Client: The target is lipoprotein LppI from Mycobacteriaceae: MPIDEAIKWIEAGPPIDAAQYHIALRGSVTTDLGDDIAFTTPAGTTCMTDAKHGAPGLACLVEFTNPPPRPPDVYGQWKGGWVDFDGGSVQVGSAHGDPGRFANGQGRELPYDTSLSFGDYRCRTDASALFCVNYAKQSAVRLSADGADAYACARQVTPPPGIGVQYVC

The starting minibinder is: MERREVFLKLPYEEIRPLLNDFEEEGPDTNLSYDERQELIKEILKKHGVEVPPGSYVEAYFRRIPGTDEADVKFIIQ

Modelled complex:
């Protein structure tokens, strides 16, 4: 699928009010994220930004059927379903298992048939996948149980130590 | 703030409250983000590493097989 078709599909989802997506819930505890966002999908993917703490872009935890394998001798716990999408690259699988932003729990669910805009991003999900575009970089990612598909990020490169796969946009 | 990496070899018992198990069996600690920040800063201070006010920290570890120690990478930024 070309990126312009992905963007058209995302934009066909009516925008949802982002006001409800600035909190994270862990059990009965609510954390105010300020300008950062958190959301989940009905399929169980959880995503957050963390600009407050200087982290670039969007991070998501995805339950992949066949995640990239853990590299040997790396620091941290392996999260094969950790995806970082900062618009300039997509990284899949991370030994940076410090929970970071996710220590505060999860955001509210993003319903089907809507889209959520925040910063340079817009995301929409259906039953099969979550799609997110970064408008500033004109790149996008599709996240599903089958893996991560990067749009306008076709150049696969050797990832940094502790990362499973990296695509450059 | 400039990102720094600090490496320490620490007793496993000292870092046990920082363990997370996103992919490994066992309960993680129920530390909030802020509680985790405070604990990491306490460990760094105990071991002589200065953390400027307003810094954010992360800790990543790997166990050293056959020992009671871990190699820990700290990020300070």
């Amino acid at each position: 699928m070309p990126i312009d078709e992905a963007i058209k599909w995302i934009e066909a989802g009516p925008p949802i009010d982002a006001a409800q997506y600035h909190i994270a819930l862990r059990g009965s505890v609510t954390t105010d994220l300020g300008d950062d966002i958190a959301f989940t999908t009905p399929a169980g993917t959880t995503c957050m930004t963390d600009a407050k703490h200087g982290a670039p872009g969007l991070a998501c935890l995805v339950e992949f059927t066949n995640p990239p394998p853990r590299p040997p001798d790396v620091y941290g716990q392996w999260k094969g379903g950790w995806v970082d999408f900062d618009g300039g690259s997509v990284q899949v699988g991370s030994a940076h298992g410090d929970p970071g932003r996710f220590a505060n729990g999860q955001g509210r669910e993003l319903p089907y048939d809507t889209s959520l805009s925040f910063g340079d991003y817009r995301c929409r999900t259906d039953a099969s996948a979550l799609f997110c575009v970064n408008y500033a970089k004109q790149s996008a990612v599709r996240l599903s149980a089958d893996g991560a598909d990067a749009y306008a990020c076709a150049r696969q490169v050797t990832p940094p130590p502790g990362i499973g796969v990296q695509y450059v946009c | 703030m400039e990102r720094r990496e600090v490496f320490l070899k620490l007793p496993y018992e000292e870092i046990r409250p920082l363990l997370n198990d996103f992919e490994e069996e066992g309960p993680d600690t129920n530390l909030s983000y802020d509680e985790r920040q405070e604990l990491i800063k306490e460990i760094l201070k105990k071991h002589g590493v200065e953390v400027p006010p307003g810094s954010y920290v992360e800790a990543y570890f790997r166990r050293i097989p056959g020992t009671d120690e871990a190699d820990v990478k700290f990020i300070i930024q």

Consultant: All structures here are modelled, so every effect on binding is a prediction rather than a measurement.

Client: The first trial combines the binder's loop swaps E23N and L31F with Y33K in its second helix. What happens?

Consultant: The modelled interface deteriorates. In the starting design, Y33 hydrogen-bonds to the target's H53 and N104 and lies against H53 and G100. L31 makes a backbone hydrogen bond to the target's R26, while E23 only grazes its K79. The variant has no reliable placement, and no single swap can be blamed.

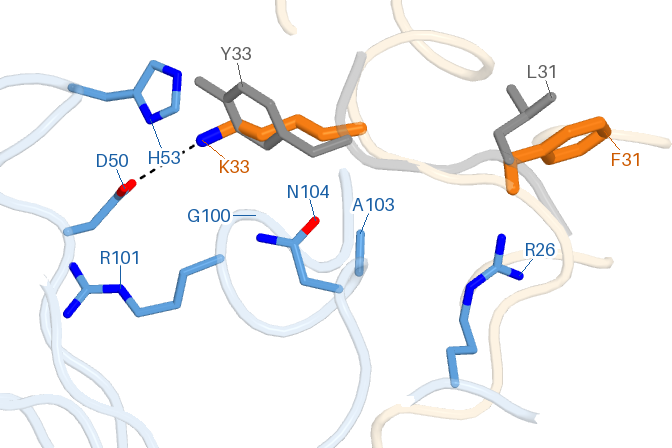
Y33K and L31F near the target's R26, H53 and N104, with old side chains gray, new ones orange and target residues blue. These views use one predicted model apiece and draw its polar contacts as dashes; only those that persist from model to model count as bonds in the text.

Client: What about Y33P alone?

Consultant: Predicted binding is greatly reduced, and the model cannot settle on a pose. Proline removes the ring that meets the target's H53 and can disturb a helix. With lysine also part of an inferior variant, I infer that the aromatic side chain is useful here.

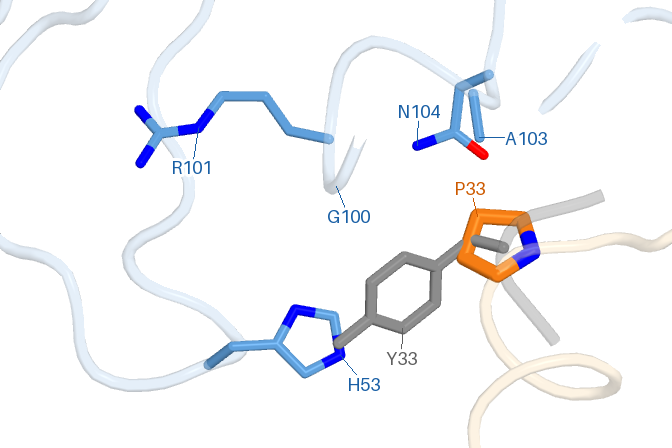
Y33P beside the target's H53, G100 and N104.

Client: And E23K together with R36K in the second helix and E58V in the second strand?

Consultant: The predicted effect is negative. Originally R36 forms a salt bridge with the target's D98 and rests against P99, while E58 also touches D98. Lysine keeps the positive charge but lacks arginine's broad hydrogen-bonding tip. That may matter, but the pose is uncertain and the swaps are not separated.

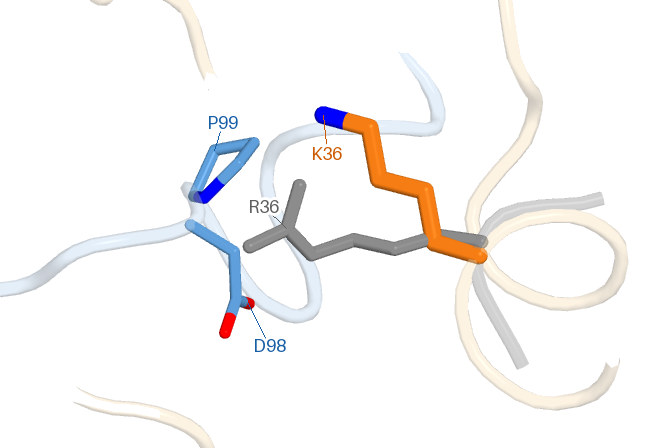
R36K next to the target's D98 and P99.

Client: How does Y56R, in the second strand, compare?

Consultant: It is superior by the score and becomes the incumbent. Tyrosine simply leans on the target's H53. Arginine keeps that contact, reaches A55 and hydrogen-bonds to the H53 backbone, plausibly the source of the gain. Elsewhere, the binder's Y33 picks up the target's D50 and R101, while F22 loses a backbone hydrogen bond to K79.

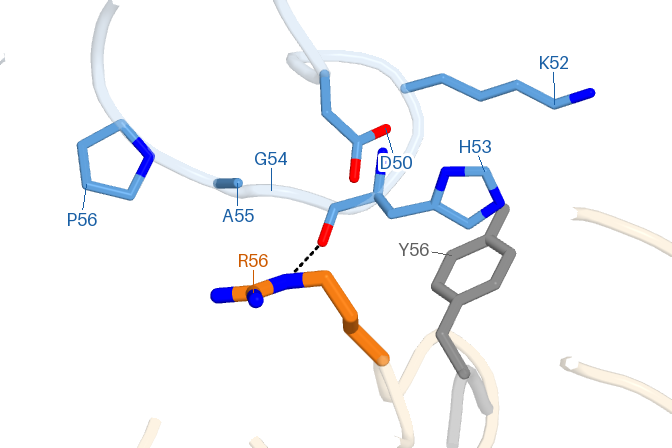
Y56R with the target's D50, H53 and A55.

Client: On that incumbent, what does the loop swap F22W do?

Consultant: Predicted binding is essentially unchanged, so it is not kept. Phenylalanine sits against the target's K79, W82, P99 and F102. Tryptophan retains all but F102, so the larger ring finds no new partner here.

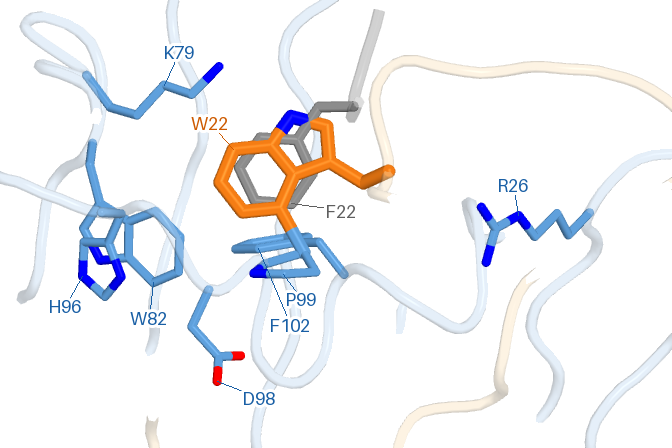
F22W among the target's K79, W82, P99 and F102.

Client: Suppose F22W comes with neighbouring D21E and with Y60F in the second strand?

Consultant: The modelled interface improves, and all three swaps carry forward. W22 now meets the target's Q77, H96 and D98 as well as K79, W82 and P99. D21 hardly reaches the target's R26, whereas the longer E21 lies against P99. Without its hydroxyl, F60 keeps the target's Y75 and H96 and trades D98 for G76, A95 and G97. The binder's R36 loses its salt bridge in this model. Since F22W alone is neutral, the gain presumably needs one or both of its companions.

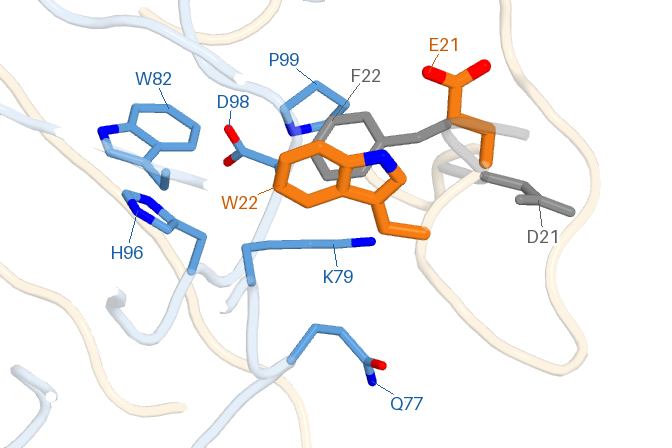
F22W and D21E near the target's Q77, W82, H96 and P99, with the old binder laid onto the new pose.

Client: What about N20L in the same loop?

Consultant: That swap is expected to hurt. Both side chains touch the target's D98 and P99, but asparagine also hydrogen-bonds to the backbone of G97, which leucine's hydrocarbon cannot do. The binder's E58 exchanges packing for a hydrogen bond to the target's H96, apparently without making up the loss.

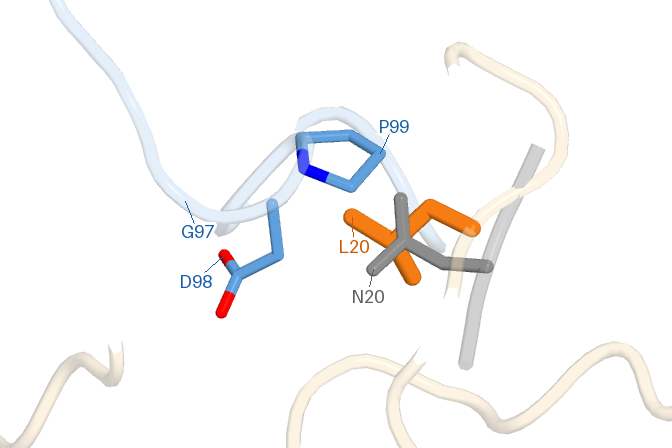
N20L beside the target's G97, D98 and P99.

Client: How does R56K fare?

Consultant: It is inferior to the incumbent by the score. Lysine still touches the target's H53 but loses the backbone hydrogen bond and the A55 contact, and its charge sits near the target's positive R101. As tyrosine also lacks that bond, arginine's reach and hydrogen bonding probably matter more than charge alone.

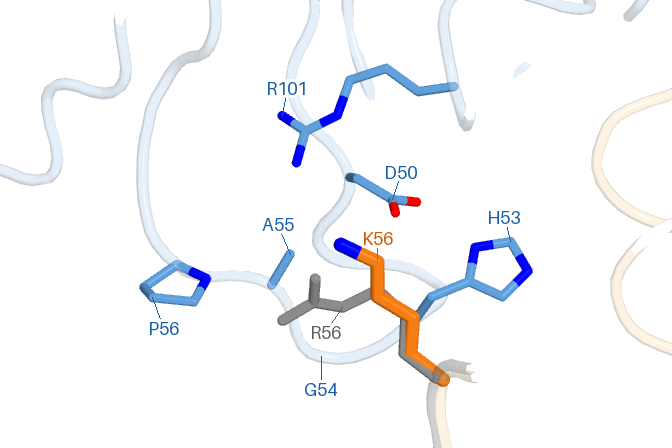
R56K with the target's H53, A55 and R101.

Client: And D71K, in the third strand?

Consultant: Predicted binding is improved, giving a new incumbent. Aspartate and lysine each only brush the target's Y75, so the contacts do not explain the benefit of reversing this charge.

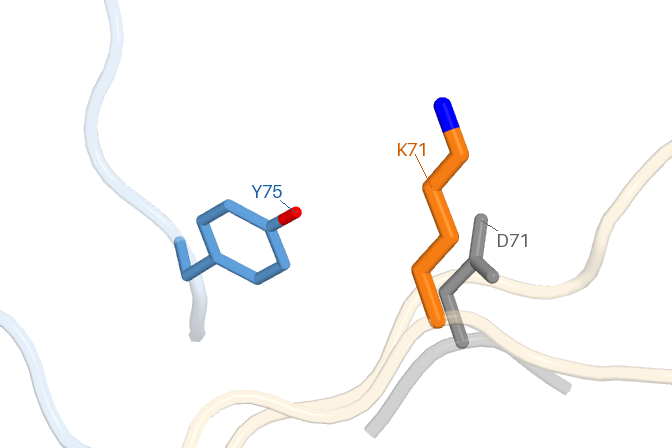
D71K near the target's Y75.

Client: What comes of S32E, just before the second helix?

Consultant: The predicted effect is positive, and the swap is kept. Neither serine nor glutamate holds a steady contact with the target, so the effect may be indirect. The binder's E23 now rests on the target's Q77, D28 makes a backbone hydrogen bond to R26, and N30 meets P99. Meanwhile, the binder's Y33 lets go of D50 and G100.

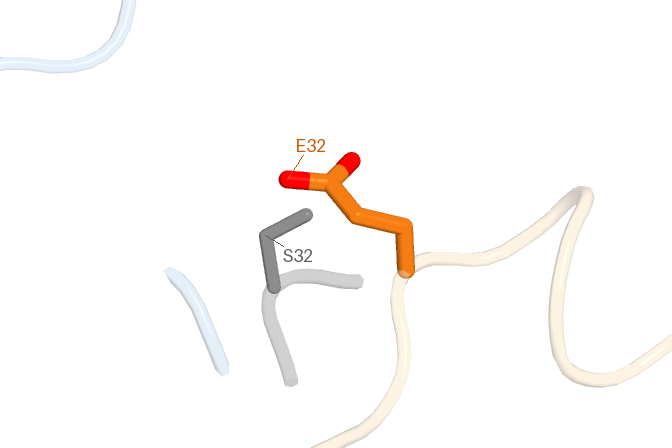
S32E, with no target residue close enough to be drawn.

Client: What does W22E do to this incumbent?

Consultant: The modelled interface deteriorates sharply, leaving no dependable pose. Tryptophan spreads across the target's Q77, K79, W82, H96, D98 and P99. Glutamate offers no comparable surface and would bring a negative charge near D98. Since phenylalanine also serves here, the site seems to want an aromatic ring.

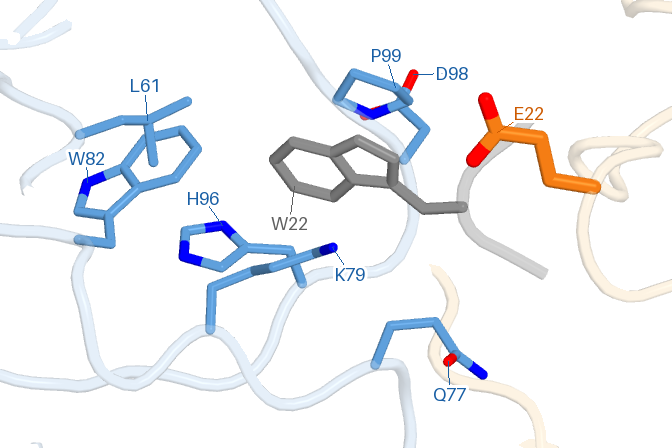
W22E laid onto the earlier design's pose, among the target's K79, W82, H96, D98 and P99.

Client: And F60I?

Consultant: By the score, it is far inferior. Isoleucine keeps the target's Y75, H96 and G97 but misses G76 and A95. The backbone hydrogen bond between the binder's F61 and the target's G76 disappears, as do the bonds from E23 to Q77 and from R36 to G97. A flat ring probably seats this strand in a way a branched side chain cannot.

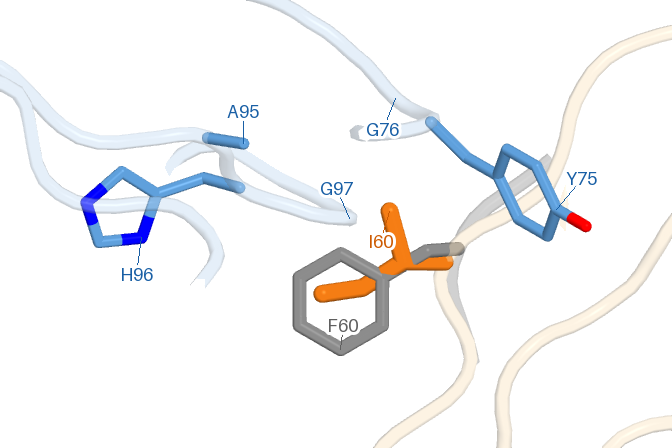
F60I against the target's Y75, G76, A95, H96 and G97.

Client: Further along that strand, what about R62Y?

Consultant: It is expected to hurt badly, and the binder's placement becomes uncertain. R62 lies against the target's Y75 and forms a salt bridge with its D73. Tyrosine could offer packing but has no positive charge, so losing that pairing is a likely cause.

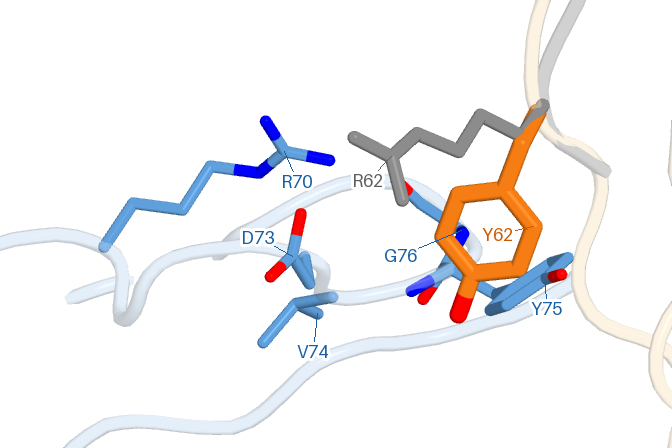
R62Y laid onto the earlier design's pose, near the target's D73 and Y75.

Client: How does the loop swap E23D compare?

Consultant: Predicted binding is much reduced. Glutamate both hydrogen-bonds to the target's Q77 and lies against it. Aspartate, one carbon shorter, keeps the bond but loses the packing. Length seems to matter, though this small contact change hardly explains so large a drop.

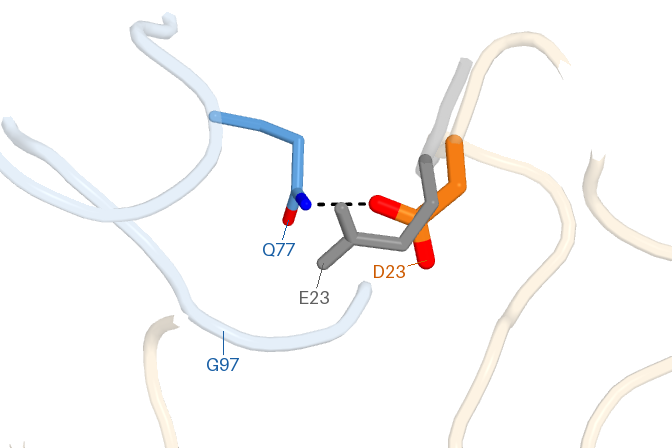
E23D near the target's Q77 and G97.

Client: And E21Y?

Consultant: The predicted effect is strongly negative. In the incumbent, E21 forms a salt bridge with the target's R26 and touches P99. Tyrosine keeps P99, reaches A103 and hydrogen-bonds to the F102 backbone, but gives up the salt bridge, while the binder's F60 slips off A95. The charge pairing appears to be worth more than the added contacts.

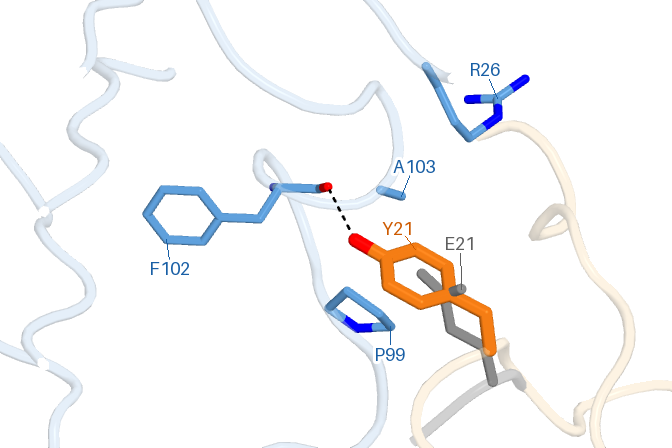
E21Y with the target's R26, P99, F102 and A103.

Client: Which design is best overall?

Consultant: The incumbent carrying D21E, F22W, S32E, Y56R, Y60F and D71K. It is far superior to the start by the score, with a confidently predicted interface. Its sequence is: MERREVFLKLPYEEIRPLLNEWEEEGPDTNLEYDERQELIKEILKKHGVEVPPGSRVEAFFRRIPGTDEAKVKFIIQ

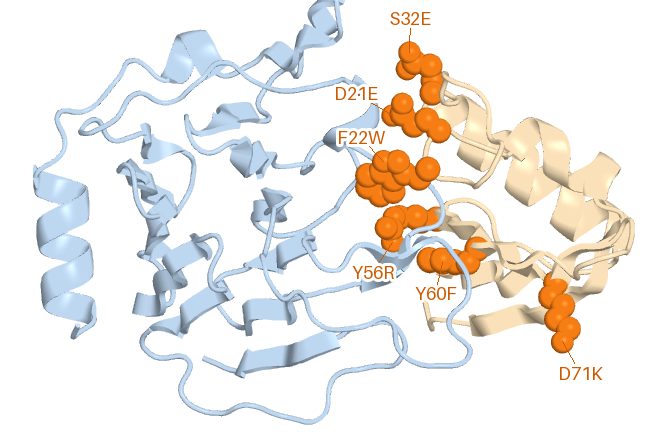
The whole final complex, with the target pale blue, the binder pale orange and side chains that differ from the start as orange spheres.

Client: So what does this target want from a binder?

Consultant: The predictions favor aromatic rings at binder positions 22 and 60, one covering the target's W82, H96 and P99, the other lying between Y75 and the A95 to G97 stretch. Beside them, the backbone of the binder's F61 bonds to G76, and Y33 supplies another ring against H53.

Around that core, they favor matched polar partners: the binder's E21 with the target's R26, R62 with D73, E23 with Q77, and N20 with the G97 backbone. The binder's R36 pairs with D98, though it is never swapped alone. R56, K71 and E32 are also favored, with less clear roles: R56 and E32 have no steady target contact in the final model, and K71 touches only Y75.

The predictions argue against replacing the core rings with charged or branched side chains, putting proline at 33, or trading salt bridges and hydrogen bonds for bulk. Even conservative swaps, such as E23D and R56K, are expected to hurt.